The target is a cadherin domain of mouse Cadherin-3: VPPSKVIEAQEGISIGELVCIYTAQDPDKEDQKISYTISRDPANWLAVDPDSGQITAAGILDREDEQFVKNNVYEVMVLATDSGNPPTTGTGTLLLTLTDINDHGP

The starting binder is an antibody Fv with a heavy and a light chain: VH: QVQLQESGPGLVKPSQTLSLTCSFSGFSLSANLMAVGWIRQPSGKGLEWLAHIYWNDGTAYNPSLKSRLTISKDTSKNQVSLKITSVTAADTAVYFCAHSRPPSLRFYYWGQGTLVTVSS VL: DIQMTQSTSSLSASVGDRVTITCRASQSIDKLVNWYQQKPGKAVKLLIYYAKRLQSGVPSRFSGSGSGTDYTLTISSLQQEDFATYFCQQSLNRPTTFGQGTKLEIK

Here is the predicted structure of the unmutated complex.
């Protein structure tokens, strides 16, 4: 149920800088509390605030790192858990298209 | 239990460098997703964020002051230091250090603050 | 930079009153607002984060609300120990910024 998102992020952004806000919030259920965790971030480049879905850099994003980046895309999986009884957990995909720090260089 | 304590010189002359130390306990700045920030408050005025230092050696500075600020850490001593160069009377303030957990910019626990006066 | 405005610089109220303190952001901040209590000579205390979530150890008479650019802190029944200065903070982007503060004076 959580959405997949494709976003752009500049490689080399500073630690702690906002990458995006990921939300699985149903606009018809705005009082529903959703808790977020990152389930797959193989390079450990990101962190998520479990309350807000705010995702920030926790490492140096490097689009030339061929171990983790394919076609300038870094794939991340986020778990979203609702506050239901019982709680429901869904998985969403976040695809980060990494752009060059210097868009005019190599 | 998280605790933070600021220490500083009390009085600094204009044009000199202000050095502040934050000593903390109850967490390690080498642990994942830990950070310490500095915030200041001139007398009777609002709070101004200055800088953050992160568990992975990342740093961030308020752009309005960036050229004068240097933040550093000594993880083995549970200490963070802030230096502000070329001080003026405008740098007179109470200086706080505070614990935060990235990615949040919330300041969960604060020290009690240390007053620094810039005066001839 | 995102500016945070607390239009009321001081507010007087009596013990038992319901008190509301407001904060406005210069752009939408997606509920990324925190509220702090400051008393002279004491460490600043986090009260509310993410607009409405109560920090551990904070009395339930404190609550937060709001969305978009407009946010409020409410004290449902004012106590003697609640006189202090209250600050909002946007935590969406760096530099993180604070409102100017609202001093709550108890009569």
């Amino acid at each position: 149920v959580p959405p997949s998102k494709v976003i752009e992020a500049q490689e080399g952004i500073s630690i702690g800088e906002l990458v995006c806000i990921y939300t699985a919030q149903d606009p018809d259920k705005e009082d529903q509390k959703i808790s977020y965790t990152i389930s797959r971030d193989p390079a450990n480049w990101l962190a998520v605030d479990p309350d807000s879905g705010q995702i920030t850099a926790a490492g140096i994003l490097d689009r030339e790192d061929e171990q983790f980046v394919k076609n300038n895309v870094y794939e991340v999986m986020v778990l979203a858990t609702d506050s239901g009884n019982p709680p429901t957990t869904g998985t969403g995909t976040l695809l980060l298209t990494l752009t060059d720090i210097n868009d005019h260089g190599p | 239990q998280v605790q933070l304590q600021e220490s500083g010189p009390g009085l600094v002359k204009p044009s000199q460098t202000l050095s502040l130390t934050c000593s903390f306990s109850g967490f390690s700045l080498s642990a994942n997703l830990m950070a310490v920030g500095w915030i200041r408050q001139p007398s009777g005025k609002g709070l101004e964020w200055l800088a953050h230092i992160y568990w992975n050696d990342g740093t961030a500075y308020n752009p309005s002051l960036k050229s004068r600020l240097t933040i550093s850490k000594d993880t083995s001593k549970n200490q963070v230091s802030l230096k502000i160069t070329s001080v003026t009377a405008a740098d007179t303030a109470v200086y706080f250090c505070a614990h935060s957990r990235p990615p949040s910019l919330r300041f969960y626990y604060w020290g009690q603050g240390t007053l620094v006066t810039v005066s001839s | 930079d995102i500016q945070m405005t607390q239009s009321t610089s001081s507010l007087s109220a009596s013990v038992g009153d319901r008190v509301t303190i407001t904060c406005r952001a210069s752009q939408s901040i997606d509920k990324l607002v925190n509220w702090y209590q400051q008393k002279p000579g004491k460490a600043v205390k986090l009260l509310i984060y993410y607009a409405k979530r109560l920090q551990s150890g904070v009395p339930s008479r404190f609550s937060g609300s709001g969305s978009g650019t407009d946010y409020t802190l409410t004290i449902s029944s004012l106590q003697q120990e609640d006189f202090a200065t209250y600050f909002c903070q946007q935590s969406l982007n760096r530099p993180t910024t604070f409102g100017q503060g609202t001093k709550l004076e108890i009569k």

The site spans target strand residues Ile21, Ala47 to Asp49, Gln54, Thr56 and Ala57, along with loops bearing Ser14 to Leu18, Asp31, Lys33, Asp51, Ser52 and Ala58. Binder residues are marked heavy or light and numbered sequentially along each chain. All structures and binding effects described here are computed predictions, not laboratory measurements. Each mutant is built on and compared with the working design, the best so far.

Heavy Arg106, in CDR-H3, forms salt bridges with target Asp49 and Asp51, and light Leu32, in CDR-L1, rests against target Ile21 and Gln54. If the heavy R106E/light L32F mutant were made, would it lose grip on the target?

Yes, its predicted grip loosens greatly, and no reliable pose emerges. Glutamate probably repels the two aspartates, though the bulkier phenylalanine may share the blame.

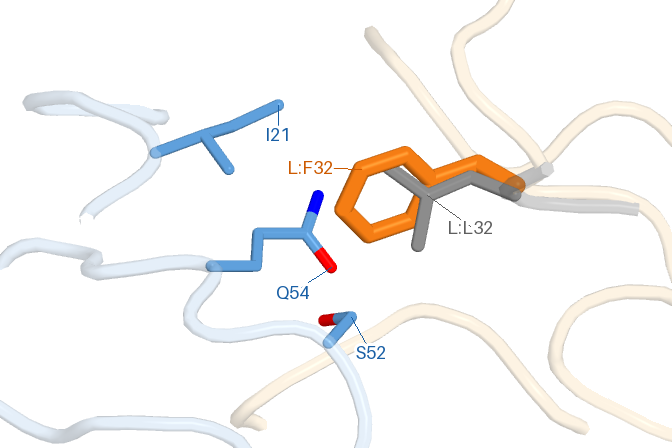
Light L32F is overlaid on the earlier pose, with the old side chain gray, the new one orange, and target Ile21, Ser52 and Gln54 blue. Throughout, dashed lines are the polar contacts of just the one model drawn; a bond that most other predictions lack is treated as absent in the text.

Light Ser91, in CDR-L3, hydrogen-bonds through its backbone to target Gln54. Is light S91R harmful or helpful to the complex?

Very harmful, the prediction says, and the binder cannot be placed with confidence. A backbone bond requires a close approach, which plausibly leaves room for serine but not for a long, charged arginine.

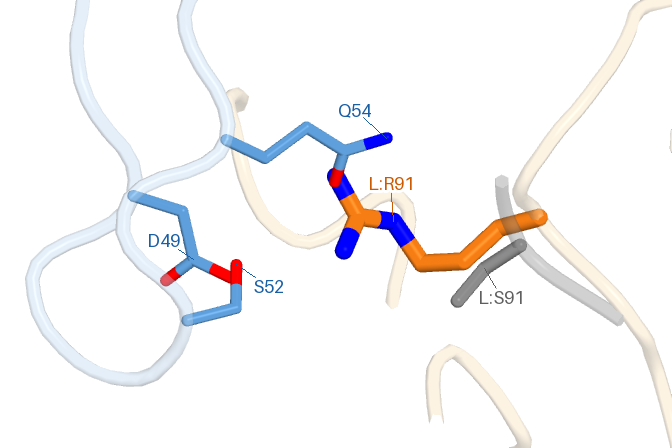
Light S91R is overlaid on the earlier pose near target Asp49, Ser52 and Gln54.

Light Arg53, in CDR-L2, touches target Asp51 and pairs with its charge, but also lies against the positive target Lys33. Does light R53I leave the target bound more firmly than the working design does?

Yes, more firmly as modelled, and this mutant becomes the working design. Isoleucine still touches target Asp51. Light Arg94 gains a hydrogen bond to target Ser14, while heavy Arg106 loses its bridge to Asp51. Relief from repulsion by the lysine may outweigh the lost charge pairs.

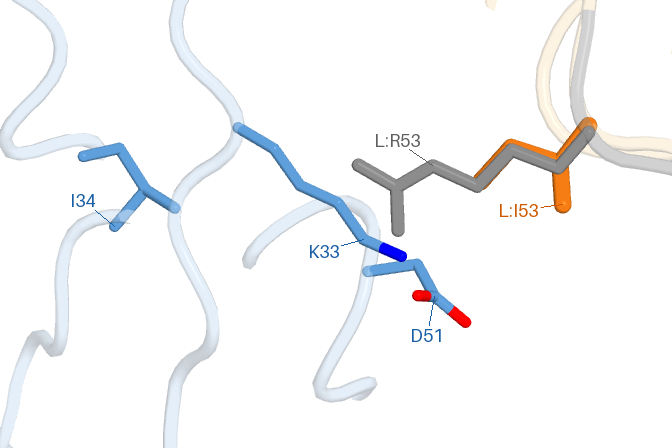
Light R53I is shown with target Lys33, Ile34 and Asp51.

Heavy Pro102, in CDR-H3, has no lasting contact with the target, and light Ile53 leans on target Asp51. True or false: the heavy P102L/light I53R mutant binds less tightly than the working design.

False; it is predicted to bind far more tightly, and both edits carry forward. Heavy Leu102 packs against target Ala58, and light Arg53 again bridges to target Asp51 beside Lys33. Packing is lost between heavy Tyr54 and target Gly16, and between light Arg94 and target Glu17. Because the light edit restores the starting residue, heavy P102L alone accounts for a large computed gain over the start. Leucine probably covers a nonpolar patch that proline leaves open.

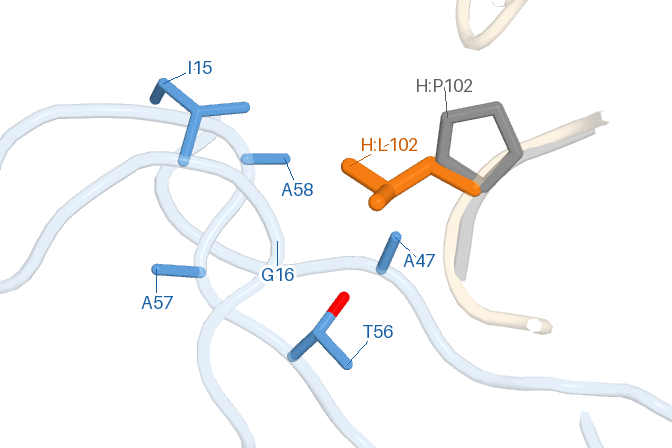
Heavy P102L is shown among target Ile15, Gly16, Ala47 and Thr56 to Ala58.

The backbone of light Leu92, in CDR-L3, hydrogen-bonds to target Gln54. Light L92W: keep or toss, binding-wise?

Toss; predicted binding worsens sharply. Tryptophan reaches target Ile21, but the backbone bond disappears. Light Asp30 also leaves Ile21, and light Arg94 loses its bond to target Ser14, although light Arg53 adds packing on target Asp51. The large ring may push this loop out of position.

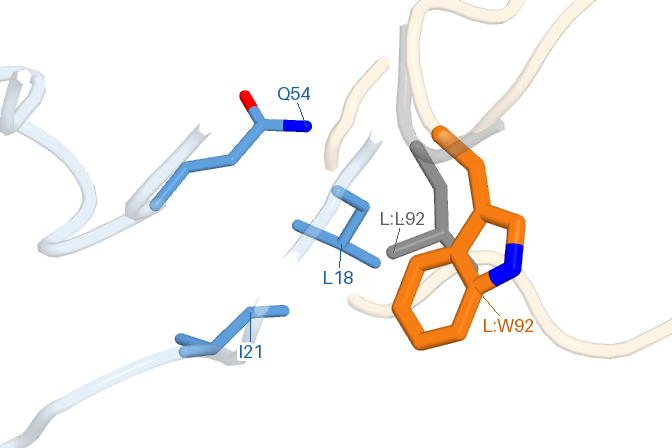
Light L92W is shown with target Leu18, Ile21 and Gln54.

Light Lys52, in CDR-L2, only grazes target Asp31. Any binding penalty from light K52S?

None to speak of is predicted, and no bonus either, so the lysine stays. Serine makes no persistent contact. The opposite charges are presumably too loosely associated to contribute much.

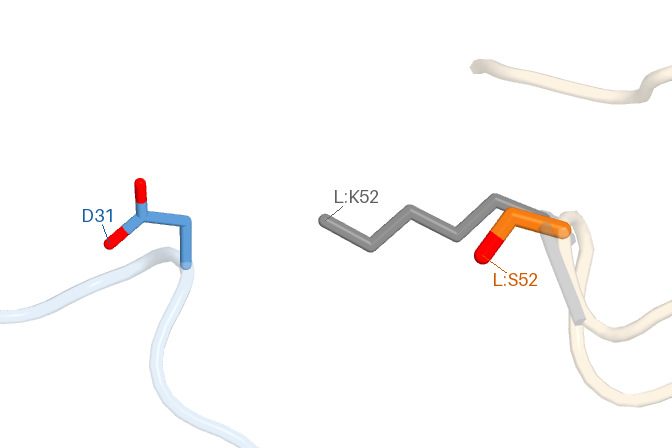
Light K52S is shown near target Asp31.

Heavy Leu102 sits against target Ala58, while light Asn93, in CDR-L3, brushes target Leu18. If the heavy L102Y/light N93T mutant were made, would it lose grip on the target?

Yes, by a wide computed margin, and neither edit is kept. No dependable pose is available to explain why. Tyrosine may be too large or polar for the space leucine fills, but its effect cannot be separated from the threonine's.

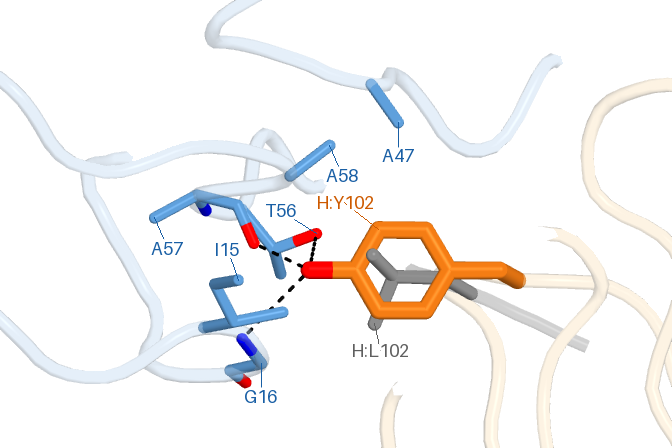
Heavy L102Y is shown with target Ile15, Gly16, Ala47 and Thr56 to Ala58.

Heavy Val36, in CDR-H1, makes no regular contact with the target. Is heavy V36A harmful or helpful to the complex?

Neither; it is modelled as roughly neutral, and the working design is unchanged. Alanine does not engage the target either, so trimming this side chain seems to leave the interface alone.

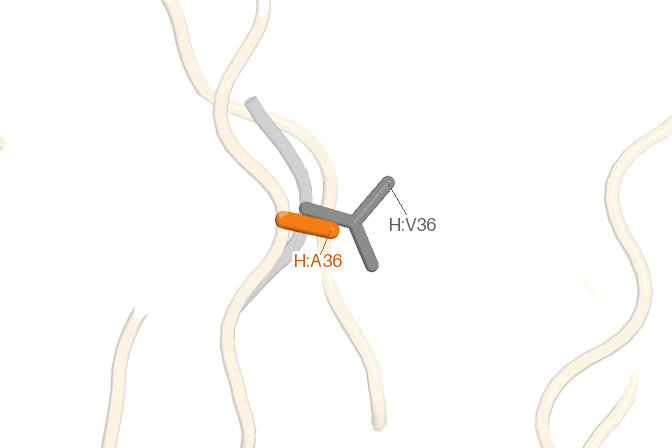
Heavy V36A is shown with no target residue near enough to draw.

Light Arg94, in CDR-L3, hydrogen-bonds to target Ser14 and the backbone of Ile15, lies against Gly16, and forms a salt bridge with Glu17. Would light R94L hold the target more firmly than the working design does?

No, about as firmly by prediction, so arginine remains. Leucine gives up the polar bonds and rests on target Gly16 and Glu17. Light Arg53 adds packing on target Asp51, and light Leu92 on target Ile21. The added packing may offset the lost bonds, which may themselves be worth little where water competes for them.

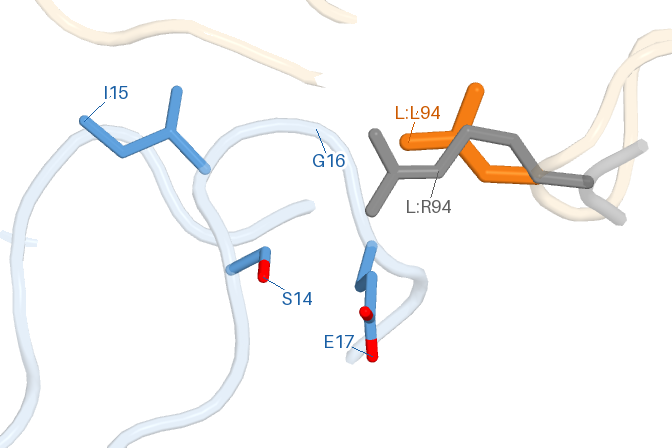
Light R94L is shown beside target Ser14, Ile15, Gly16 and Glu17.

Light Asn93 has only a glancing contact with target Leu18. True or false: the light N93L mutant binds less tightly than the working design.

False; computed binding is roughly equal, and the edit is not adopted. The new leucine does settle against target Leu18. Two nonpolar side chains suit each other, but this contact apparently buries too little surface to matter.

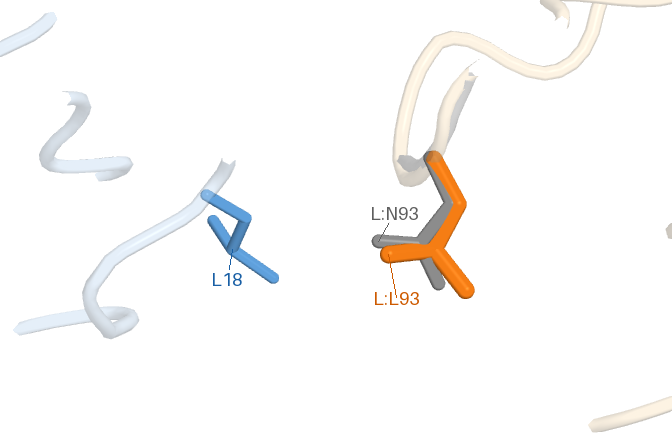
Light N93L is shown next to target Leu18.

Heavy Arg101, in CDR-H3, has no consistent partner on the target, whereas light Arg94 engages the target loop from Ser14 to Glu17. Heavy R101T/light R94L: keep or toss, binding-wise?

Either. Expected binding is essentially unaffected, and the working design stands. Heavy Thr101 also finds no partner, light Leu94 again lies on target Gly16 and Glu17, and light Arg53 gains packing on target Asp51. Since light R94L is neutral alone, the heavy edit appears neutral too. Positive charge as such does not seem to be what this site rewards, despite its acidic residues.

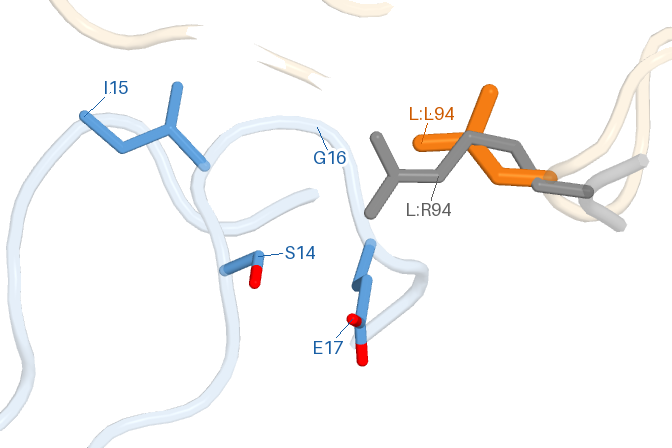
Light R94L is shown in the double mutant with target Ser14 to Glu17.

Heavy Tyr54, in CDR-H2, rests on target Ile15, and light Tyr50, in CDR-L2, covers target Asp51 and Ser52. Any binding penalty from heavy Y54R/light Y50S?

Yes, a large predicted penalty, with no trustworthy pose. Arginine is a poor chemical match for an isoleucine, and serine is too short to cover what a tyrosine ring does. Either change could be responsible, or both.

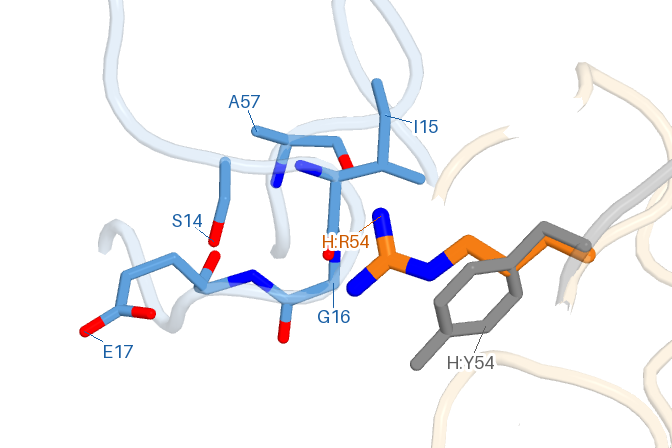
Heavy Y54R is overlaid on the earlier pose near target Ser14 to Glu17 and Ala57.

Light Tyr50 lies across target Asp51 and Ser52, and light Leu92 makes its backbone bond to target Gln54. If the light Y50L/L92F mutant were made, would it lose grip?

Yes, its modelled grip loosens, and it is set aside. Light Leu50 touches the same two target residues, and light Arg94 gains packing on target Glu17. Light Phe92 meets target Ile21 but loses the backbone bond, just as tryptophan does. That parallel suggests a ring fits poorly here, although removing the tyrosine may also cost something.

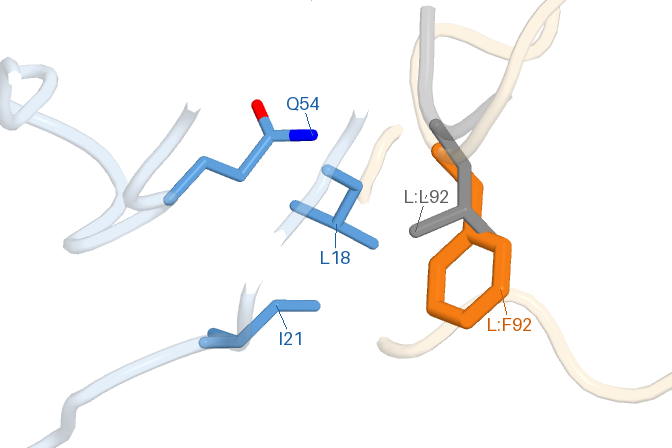
Light L92F is shown with target Leu18, Ile21 and Gln54.

Heavy Leu102 contacts target Ala58, and light Tyr49, a framework residue, leans on target Asp51. Is heavy L102V/light Y49H harmful or helpful to the complex?

Neither, as predicted, so both original residues stay. Heavy Val102 skims target Ile15, Gly16, Ala47 and Thr56 to Ala58, while light His49 hydrogen-bonds to target Asp51. Heavy Trp55 adds packing on target Ile15, and light Arg94 on target Glu17. A smaller aliphatic residue seems tolerable at heavy 102, though the histidine's bond could be masking a loss.

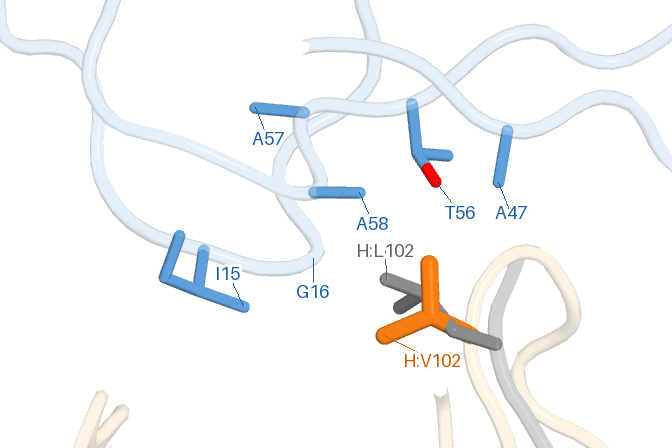
Heavy L102V is shown among target Ile15, Gly16, Ala47 and Thr56 to Ala58.

Heavy Arg106 bridges to target Asp49, near where light Tyr50 meets target Asp51 and Ser52. Does heavy R106P/light Y50L leave the target bound more firmly than the working design does?

No, far less firmly in the prediction. The binder adopts a different pose, in which heavy Pro106 has no sustained contact and light Leu50 lands on target Ser39. Leucine keeps the usual contacts when paired with light L92F, so suspicion falls mainly on the proline, which removes a salt bridge and may reshape CDR-H3. It is not tested alone, however.

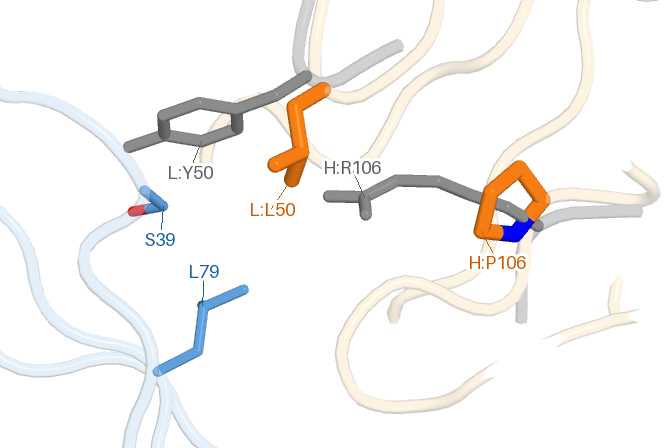
Light Y50L and heavy R106P are shown with target Ser39 and Leu79, with the old binder overlaid on the new pose.

Light Leu32 presses on target Gln54, the same residue that bonds to the backbone of light Leu92. True or false: the light L32I/L92T mutant binds less tightly than the working design.

True; computed binding is much weaker. Light Ile32 touches target Ile21, Ser52 and Gln54, but light Thr92 merely grazes target Leu18 and Gln54, without the backbone bond. Light Arg94 also loses its bond to target Ser14. Both new side chains branch close to the backbone, which may disturb the fit around the glutamine.

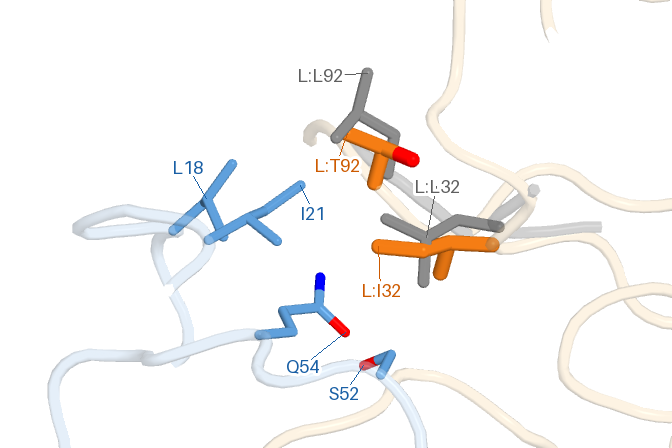
Light L32I and L92T are shown with target Leu18, Ile21, Ser52 and Gln54.

Light Leu32 sits on target Gln54, and light Arg94 makes its polar bonds to target Ser14, Ile15 and Glu17. Light L32T/R94I: keep or toss, binding-wise?

Toss; expected binding falls steeply. Light Thr32 still touches target Gln54, light Ile94 lies on target Gly16 and Glu17, and light Arg53 adds packing on target Asp51. These contacts resemble those of the neutral light R94L mutant and do not explain the drop. The smaller, polar threonine is a plausible cause, but isoleucine need not behave like leucine at light 94.

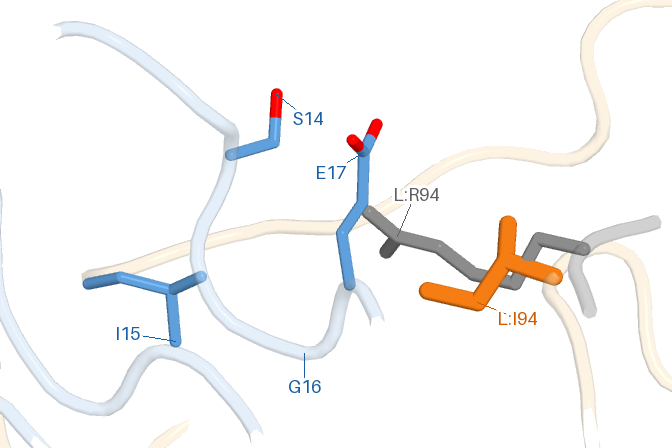
Light R94I is shown beside target Ser14, Ile15, Gly16 and Glu17.

Heavy Asn56, in CDR-H2, hydrogen-bonds to the backbone of target Ala58, and light Tyr50 rests against target Asp51 and Ser52. Any binding penalty from heavy N56F/light Y50D?

Yes, a severe one is predicted, and the binder's placement is uncertain. The phenylalanine side chain cannot make the hydrogen bond, and aspartate would bring negative charge toward target Asp49 and Asp51. Both may contribute.

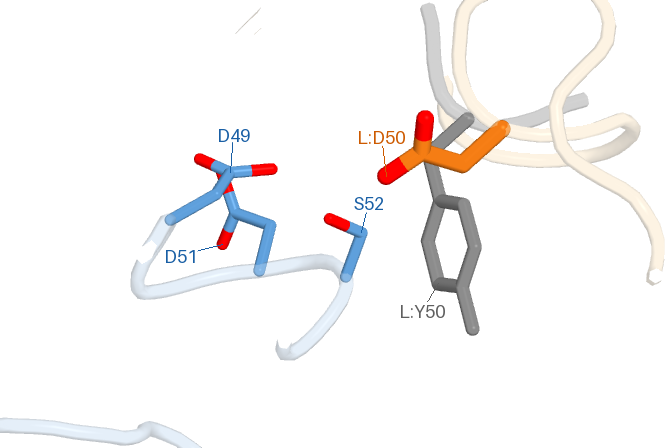
Light Y50D is shown with target Asp49, Asp51 and Ser52.

The best design overall is the heavy P102L/light I53R mutant, which differs from the start only by heavy P102L: VH: QVQLQESGPGLVKPSQTLSLTCSFSGFSLSANLMAVGWIRQPSGKGLEWLAHIYWNDGTAYNPSLKSRLTISKDTSKNQVSLKITSVTAADTAVYFCAHSRLPSLRFYYWGQGTLVTVSS VL: DIQMTQSTSSLSASVGDRVTITCRASQSIDKLVNWYQQKPGKAVKLLIYYAKRLQSGVPSRFSGSGSGTDYTLTISSLQQEDFATYFCQQSLNRPTTFGQGTKLEIK

It is predicted to bind far better than the start, and its interface is modelled with moderate confidence.

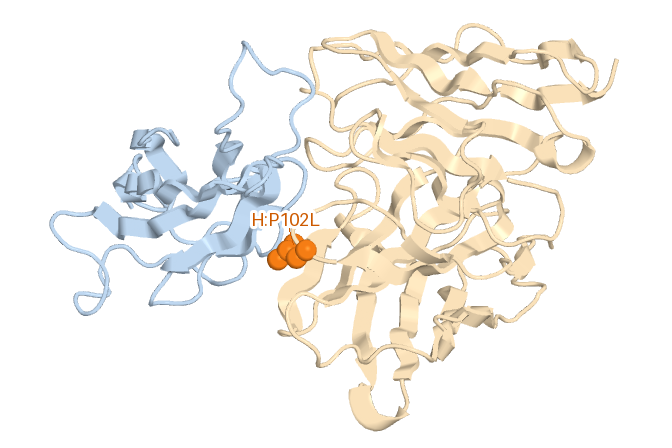
The whole final complex is shown with the target pale blue, the binder pale orange and the heavy P102L side chain as orange spheres.

For this target, the predictions most clearly favor a medium-sized aliphatic side chain at heavy 102, against target Ala58. Leucine is best supported, and valine may serve. Around it, heavy Pro103 covers target Ala47 to Asp49 and Thr56, heavy Leu33 meets target Ala47, heavy Tyr54 meets target Ile15, and heavy Trp55 and Asn56 engage target Ala58.

At target Asp49 and Asp51, the predictions favor arginine at heavy 106 and tyrosine at light 50, though that evidence comes from paired edits. At light 53, beside target Lys33, isoleucine outranks arginine in the starting background but is untested alongside heavy Leu102. Target Gln54 appears to want a close fit, with a small residue at light 91, leucines at light 32 and 92, and both backbone hydrogen bonds intact.

Heavy 36 and 101 and light 49, 52, 93 and 94 each accept at least one substitution with little predicted change. The predictions argue against bulk at light 91 or 92 and, less certainly, against acidic residues facing the target's aspartates, tyrosine at heavy 102 and proline at heavy 106.